# Reshaping a minibinder against maltose O-acetyltransferase

The starting design is a 69-residue minibinder built from strands, loops and a helix. It has no reliably predicted position on its target, maltose O-acetyltransferase from Eubacteriales.

Target sequence: MVHFDAKIGNNCRILPNVMIGSKFANGIPDAEPPVIGDNIFIGTSAVVIGRIHIGNNVIIGANSVVTRDVPENSIAVGSPAKIWKRKDI

Starting design: MEIKFKGKNSIIVKLTDKENYEKEKQEGAERAKKIAEEEDMLYPDIFNPKNDPYEFEVLVQRKEDLEPI

This is the structural model for those sequences.
Amino acid sequence: MVHFDAKIGNNCRILPNVMIGSKFANGIPDAEPPVIGDNIFIGTSAVVIGRIHIGNNVIIGANSVVTRDVPENSIAVGSPAKIWKRKDI
Amino acid sequence: MEIKFKGKNSIIVKLTDKENYEKEKQEGAERAKKIAEEEDMLYPDIFNPKNDPYEFEVLVQRKEDLEPI
Repeated sequence: MVHFDAKIGNNCRILPNVMIGSKFANGIPDAEPPVIGDNIFIGTSAVVIGRIHIGNNVIIGANSVVTRDVPENSIAVGSPAKIWKRKDI
Repeated sequence: MEIKFKGKNSIIVKLTDKENYEKEKQEGAERAKKIAEEEDMLYPDIFNPKNDPYEFEVLVQRKEDLEPI
């Protein structure tokens, strides 16, 4: 389920059962959804939540929970996600 | 079944046994996962790149090519 206000770049592959959306605190919505760049892959059932930026050329692994910024050319895997920089892609 | 690398970051599994499709599919995914583990790779997901039920792709990423942030 992808939040209607999320910004997602070009050439992205988003696999089934992915959630992209704003974070709620005490039932009150945080105003800003994620901003997601170009050439990304978001694996099955991954969760990308919060006022965060996902850079270009990022891979988010299946069942991963991403709640902080992910720089360009990186891979984010796990719940909560650990982030690695991809060397010269 | 046929299993091969596609470049550095993908393992392609082609299924060839139409009579035992579900068994071969499950076995192919497990063999690709085992290859990734033996090669010390992350395998973020599996998907069908060409909407072909007899071919799927396993994304892999060598840990030696990664730097923790």

All structures and outcomes here are model predictions, and none comes from an experiment. Each trial changes the best design so far, called the parent, and is compared with it.

## 1. P44D

Binder Pro44 sits in the third strand, with no contacts that can be assigned. Would dropping P44D mean missing a better binder? No, predicted binding declines, and the parent stays. The aspartate version has no dependable pose either, so contacts cannot explain the loss.

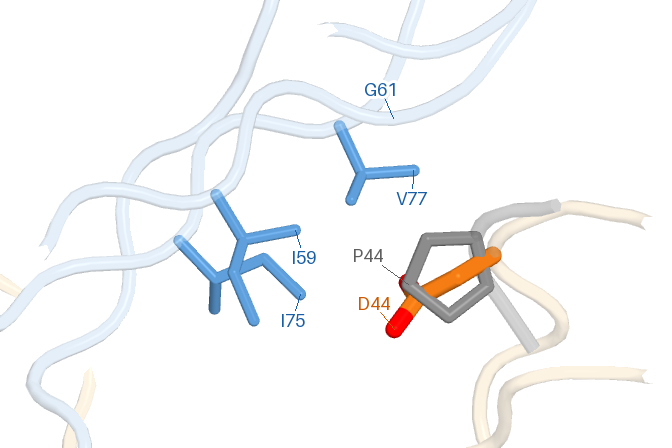
P44D beside target Ile59, Gly61, Ile75 and Val77, with the old side chain gray, the new one orange and target residues blue. These views use one predicted model apiece and draw its polar contacts as dashes; the description keeps to bonds found in a majority of the models.

## 2. L42F/F47S/D65E/L66I

These changes alter two strand leucines and the loop residues Phe47 and Asp65 of the binder, none with known partners. Do they leave binding unchanged? No, predicted binding goes down. The binder still finds no settled position, and the blame cannot be divided among the four.

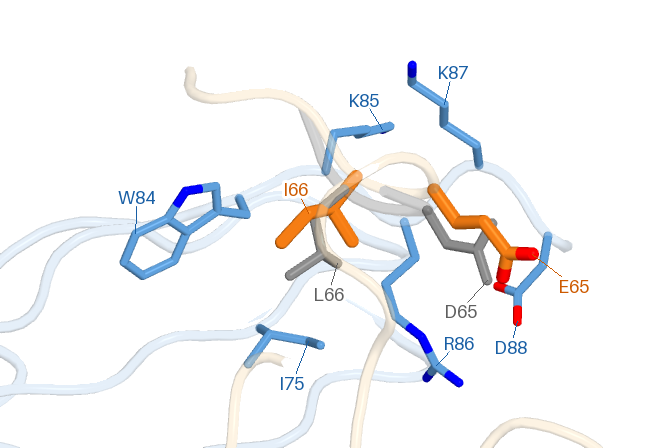
L66I and D65E with target Ile75 and the stretch from Trp84 to Asp88.

## 3. F47E

Here an acid replaces the aromatic ring of binder Phe47, whose contacts are uncertain. True or false: F47E strengthens binding. False; predicted binding is essentially unchanged. The placement remains unresolved, and the parent stays.

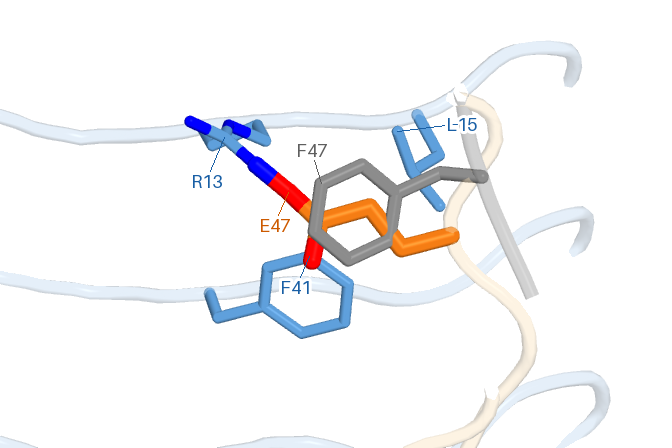
F47E near target Arg13, Leu15 and Phe41.

## 4. L42W/D45I/D65Q/I69D

This set enlarges binder Leu42, removes two loop acids and makes the last residue acidic, all without a trustworthy view of the old contacts. Is binding better afterward, or not? It is predicted to be worse, and no clear pose emerges to show why.

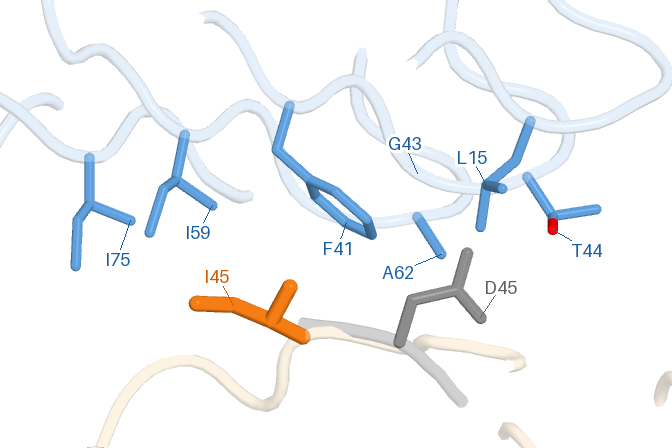
D45I with target residues including Phe41, Gly43, Thr44 and Ala62.

## 5. Q61M

Binder Gln61, in the fourth strand, has no established partner. Would skipping Q61M mean missing a better binder? No, it is predicted to bind about as well as the parent, which stays. Trading the polar amide for a flexible, greasy methionine leaves the binder unplaced.

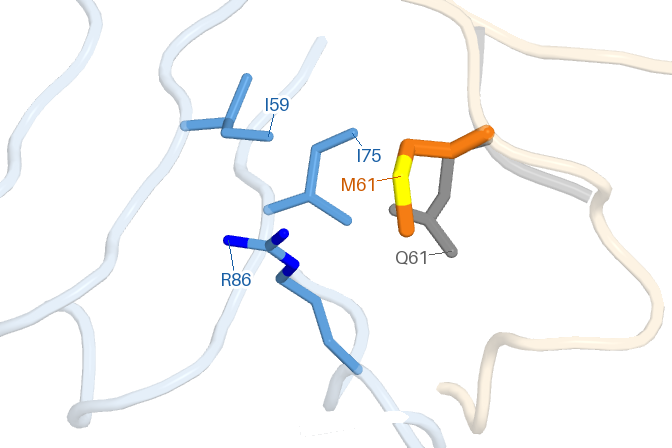
Q61M beside target Ile59, Ile75 and Arg86.

## 6. F47L/D65G/E67D

Three binder side chains with undefined contacts shrink: Phe47 and Asp65 in loops, and Glu67 in the fifth strand. Does binding stay the same? No, the prediction worsens. Glycine might loosen its loop, but no reliable structure supports that guess.

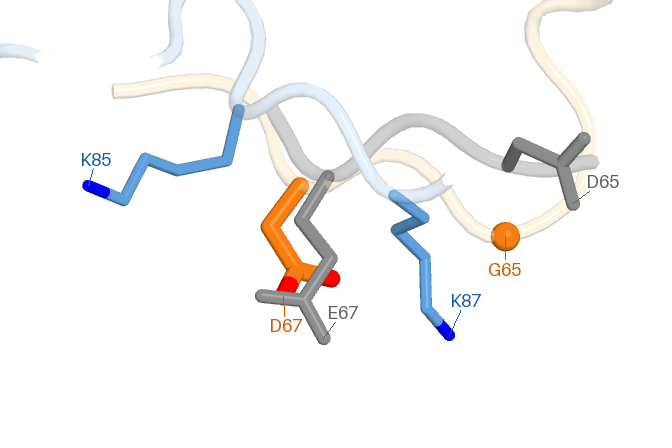
E67D and D65G near target Lys85 and Lys87.

## 7. Q61D/L66V

Binder Gln61 becomes an acid and Leu66, in the fifth strand, becomes smaller. Neither has a known contact to lose. True or false: the pair strengthens binding. False; predicted binding gets weaker. With the docking still uncertain, the cause stays open.

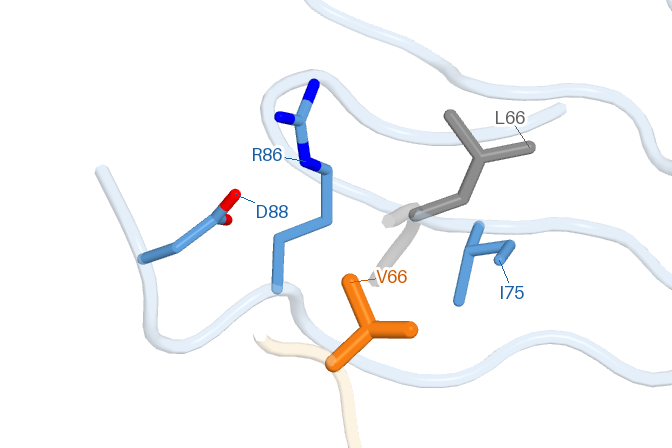
L66V with target Ile75, Arg86 and Asp88, the old binder laid onto the new pose.

## 8. Q61I

Binder Gln61, still without a defined partner, becomes a branched hydrophobic residue. Is binding better after Q61I, or not? Better, the model predicts, and this design becomes the parent.

The binder now has a credible pose, with Ile61 resting against target Ile75 and Arg86. Arginine has a hydrocarbon stem beneath its charged tip, so both neighbors can offer nonpolar surface. Since methionine does not help, the stiffer, branched shape of isoleucine probably matters along with its greasiness.

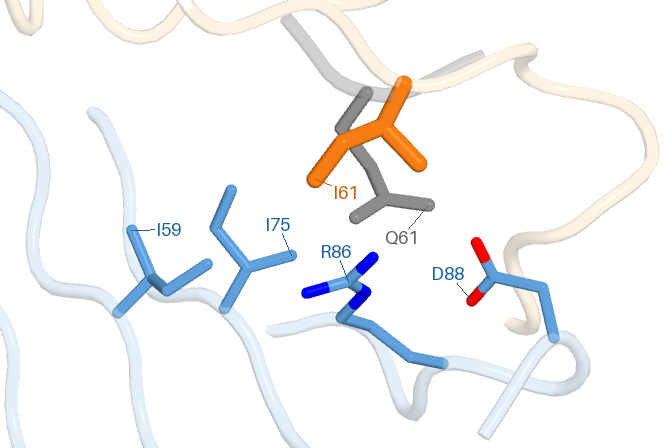
Q61I beside target Ile59, Ile75, Arg86 and Asp88.

## 9. D65E

Binder Asp65 shares a backbone hydrogen bond with target Lys87 and lies against target Asp88, a like charge. Would leaving out D65E mean missing a better binder? No, predicted binding declines, and the parent stays. One extra methylene is enough to make the pose uncertain again. The charge is the same, and the contacts offer no clear explanation.

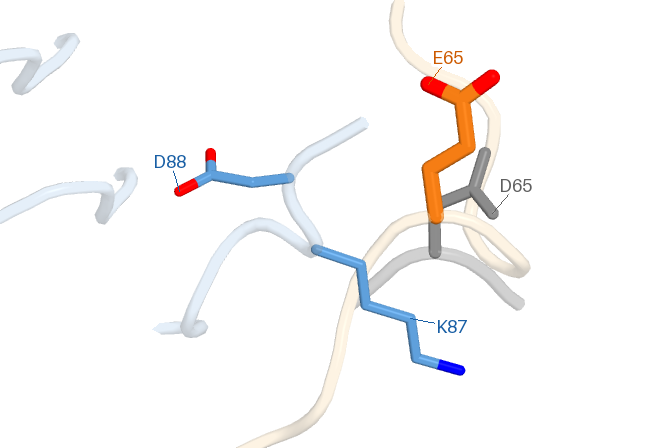
D65E next to target Lys87 and Asp88.

## 10. F47E

In this parent, binder Phe47 only grazes target Leu15. Does F47E leave binding unchanged? Yes, predicted binding is about the same, so the parent stays. Glu47 brushes target Leu15 and Phe41. The ring apparently contributes little, which fits the neutral result in trial 3.

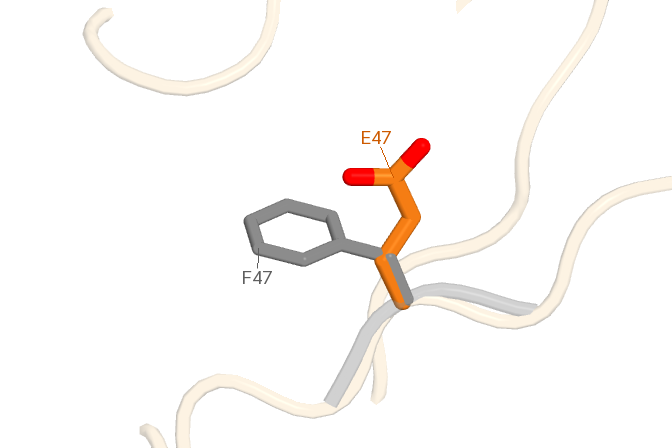
F47E, with no target residue close enough to be drawn.

## 11. F47E/I61F/D65E

Binder Phe47 skims target Leu15, binder Ile61 rests on target Ile75 and Arg86, and binder Asp65 bonds to the backbone of target Lys87, beside Asp88. True or false: changing all three strengthens binding. True, predicted binding improves, and all three carry forward.

Phe61 keeps both partners and also reaches target Ile59. Glu65 holds the backbone bond without crowding target Asp88, while Glu47 has no lasting contact. Elsewhere, binder Leu59 meets target Phe41, binder Glu64 loses its bond to target Lys87, and binder Ile69 leaves target Trp84.

The ring's wider coverage is a plausible reason, as the other two changes do not help singly. However, I61F is never tested alone, and the three may depend on one another.

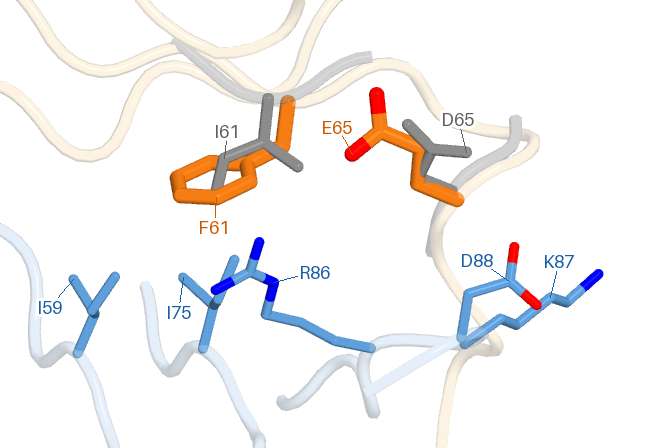
D65E and I61F with target Ile59, Ile75, Arg86, Lys87 and Asp88.

## 12. I46Y/I69D

The binder's loop residue Ile46 lies on target Phe41 and Gly43. Its terminal Ile69 nestles against target Pro71, Ile83 and Lys85, with a backbone bond to Ile83. Is binding better after I46Y/I69D, or not? It is predicted to be far worse, with no reliable pose left. Tyrosine may be too bulky for its site, and aspartate may suit a largely nonpolar patch poorly. Either could be responsible.

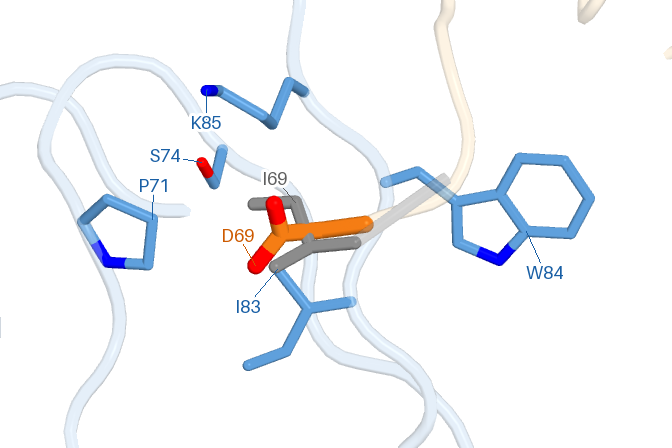
I69D among target Pro71, Ser74, Ile83, Trp84 and Lys85.

## 13. F61R/E64D

Binder Phe61 covers target Ile59, Ile75 and Arg86, while the binder's loop residue Glu64 just reaches target Lys87. Would discarding F61R/E64D cost us a better binder? No, predicted binding falls sharply and the placement becomes uncertain. F61R is the likelier culprit, though it is not isolated: it puts a positive charge beside two isoleucines and another arginine.

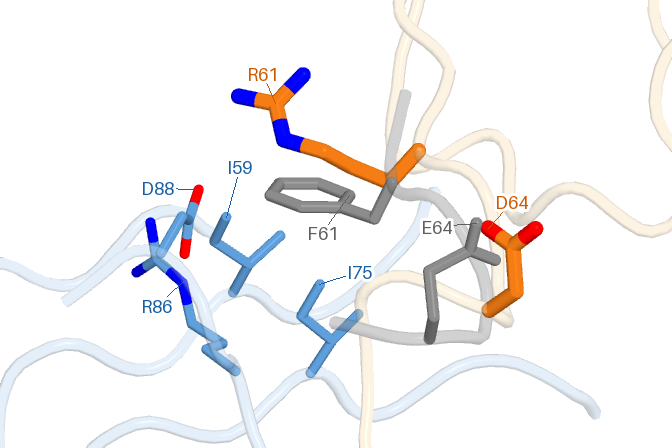
F61R and E64D near target Ile59, Ile75, Arg86 and Asp88.

## 14. Y43T/F61W/K63L/I69N

Binder Tyr43, in the third strand, lightly touches target Val77, and the binder's loop residue Lys63 has no regular partner. Binder Phe61 and Ile69 occupy the patches around target Ile75 and Ile83, respectively. Do these four changes leave binding as it is? No, predicted binding goes down.

Trp61 keeps the same three partners, Thr43 still grazes target Val77, and Leu63 brushes target Trp84. Asn69 holds on to target Ile83 but loses Pro71 and Lys85. Binder Glu64 regains its bond to target Lys87, while binder Asp45 comes off target Ala62. Thinner packing at the binder's tail may contribute to the decline.

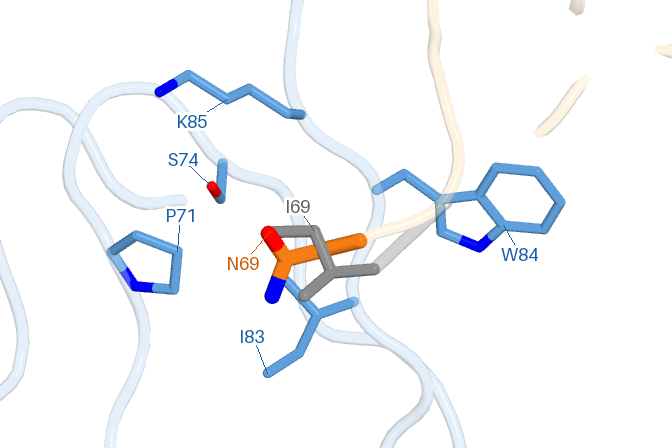
I69N among target Pro71, Ser74, Ile83, Trp84 and Lys85.

## 15. I46D/F61E/E65D

Binder Ile46 sits on target Phe41 and Gly43, binder Phe61 on the target's Ile59 and Ile75 patch, and binder Glu65 along the backbone of target Lys87. True or false: these changes strengthen binding. False; predicted binding is far weaker, and the model can no longer place the binder. Two hydrophobic contact residues become acids, and burying those charges away from water is probably costly.

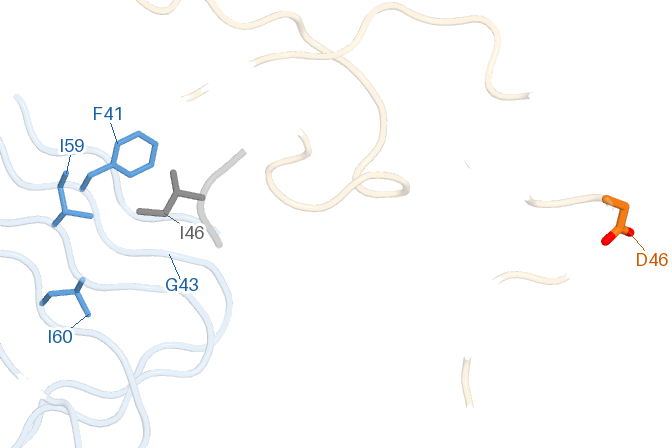
I46D with target Phe41, Gly43, Ile59 and Ile60, the variant laid onto the earlier design's pose.

## 16. K63Y/I69Q

Binder Lys63 makes no consistent contact, whereas binder Ile69 touches target Pro71, Ile83 and Lys85. Is binding better after K63Y/I69Q, or not? Yes, it is predicted to be better, and both changes join the parent.

Tyr63 lies against target Trp84. Gln69 keeps the backbone bond to target Ile83 and packs against Ile83 and Lys85. Hydrogen bonds also appear from binder Asn9 to target Arg86 and from the backbone of binder Glu64 to target Lys87. The new aromatic pairing may supply the gain, while glutamine, longer than asparagine and uncharged, may preserve enough packing at the tail.

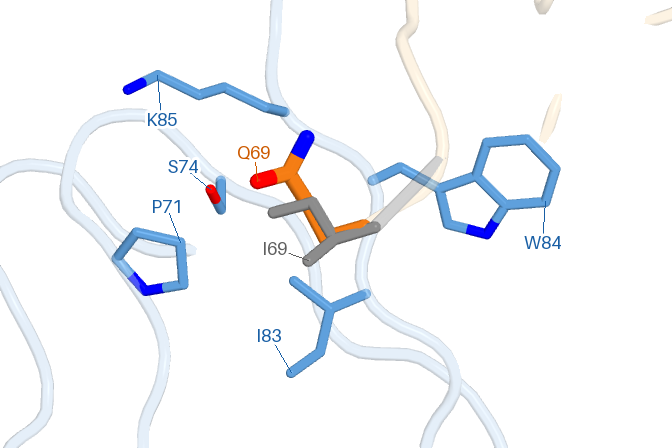
I69Q among target Pro71, Ser74, Ile83, Trp84 and Lys85.

## 17. K25R/E39N/P44V

Lys25 and Glu39, in the binder's helix, have no stable target contacts, while binder Pro44 shares a backbone bond with target Ala62. Would passing over this set mean missing a better binder? No, predicted binding declines.

Val44 keeps that bond, and binder Asp45 gains packing on target Phe41 and hydrogen bonds to Thr44. In exchange, binder Asn9, Ile46 and Asn48 lose their respective contacts with target Arg86, Phe41 and Arg13. The trade seems unfavorable, but it cannot be traced to one change.

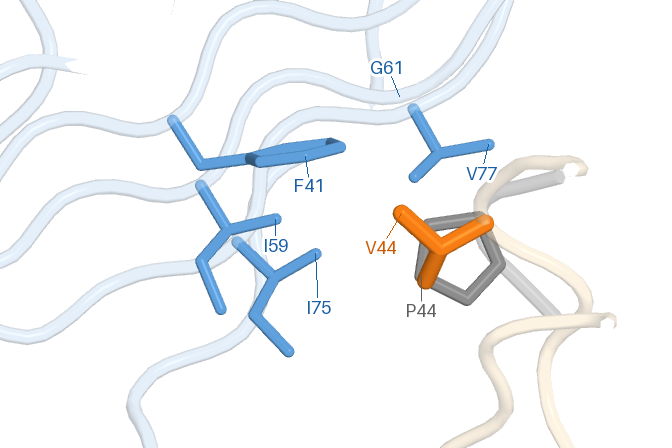
P44V near target Phe41, Ile59, Gly61, Ile75 and Val77.

## 18. K4R/K34R/P44V/R62P

Binder Pro44 bonds to the backbone of target Ala62. The binder's Lys4 (first strand), Lys34 (helix) and Arg62 (fourth strand) have no persistent target partners. Does this set leave binding unchanged? No, predicted binding goes up, and all four changes are kept.

Val44 now presses on target Val77, and the backbone bond to target Ala62 passes to binder Asp45. The backbones of binder Ile46 and Glu47 both bond to target Thr44. Binder Asn9 loses its bond to target Arg86, and binder Asp45 and Leu59 stop packing against target Ala62 and Phe41, respectively.

Better backbone pairing plausibly explains the gain. Because P44V also appears in the weaker design of trial 17, valine alone cannot take the credit. Its companions may act indirectly, perhaps with Pro62 stiffening the chain.

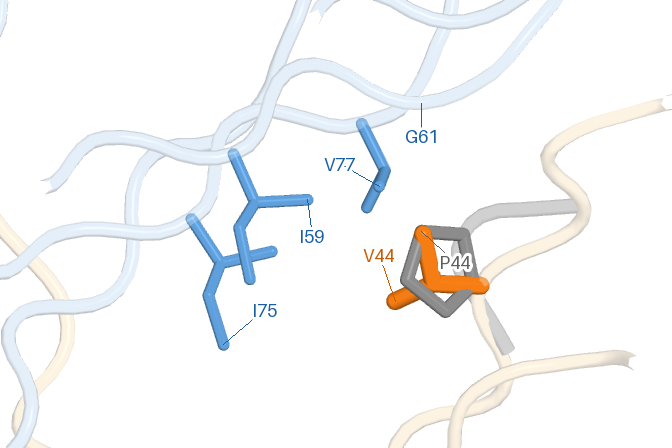
P44V near target Ile59, Gly61, Ile75 and Val77.

## 19. D45T/E47R/F61R/E65R

Binder Asp45 and Glu65 make backbone bonds to target Ala62 and Lys87, respectively. Binder Glu47 engages target Thr44, Ala62 and Asn63, and binder Phe61 covers its usual patch. True or false: replacing all four strengthens binding. False; predicted binding is far weaker, the pose loses definition, and the parent stays. As in trial 13, arginine at binder position 61 is a likely problem, though disturbing Glu47 could add to the damage.

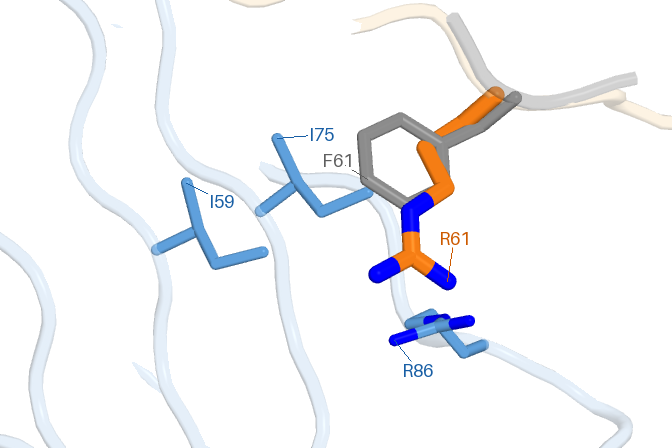
F61R with target Ile59, Ile75 and Arg86, the variant laid onto the earlier design's pose.

## What this target wants from a binder

The best design comes from trial 18. It is predicted to bind far better than the start, through a confidently modelled interface, and carries K4R/K34R/P44V/F47E/Q61F/R62P/K63Y/D65E/I69Q.

Final design: MEIRFKGKNSIIVKLTDKENYEKEKQEGAERAKRIAEEEDMLYVDIENPKNDPYEFEVLVFPYEELEPQ

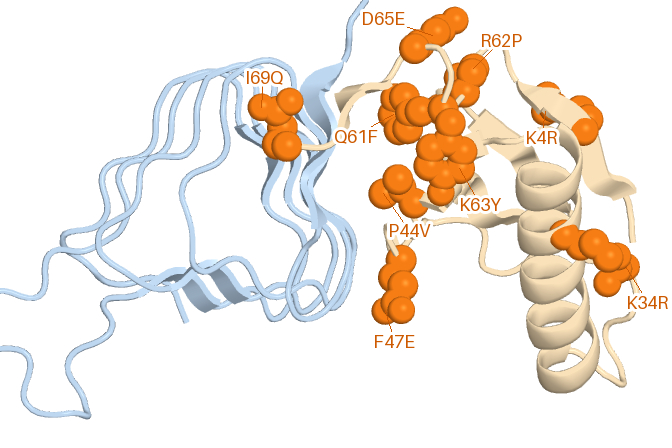
The whole final complex, with the target pale blue, the binder pale orange and side chains that differ from the start as orange spheres.

The predictions favor hydrophobic cover for the target's strands. The clearest evidence is at binder position 61, where isoleucine helps on its own and phenylalanine spans target Ile59, Ile75 and Arg86. Around it, binder Leu42, Val44 and Leu59 together cover target Ile59, Ile75 and Val77, while binder Leu42, Tyr63, Leu66 and Pro68 gather around target Trp84. These positions appear to suit nonpolar or aromatic side chains.

The predictions also favor two runs of backbone hydrogen bonds. Binder residues 45 to 47 pair with target Ala62 and Thr44, and binder residues 65, 67 and 69 pair with target Lys87, Lys85 and Ile83. Side chains support both runs. Binder Ile46 and Pro49 offer nonpolar surface to target Phe41 and Pro16, and the polar binder residues Glu47 and Asn48 bond to target Asn63 and Arg13. At binder position 69, an uncharged side chain with enough reach, isoleucine or glutamine, lies across target Pro71, Ile83 and Lys85.

The main thing to avoid is charge at the packing positions. Every design with a charged residue at binder position 61, or aspartate at 44, 46 or 69, is predicted to bind worse, although only P44D is tested alone. Even mild changes need checking in context, since D65E and P44V each appear in both improved and weakened predictions.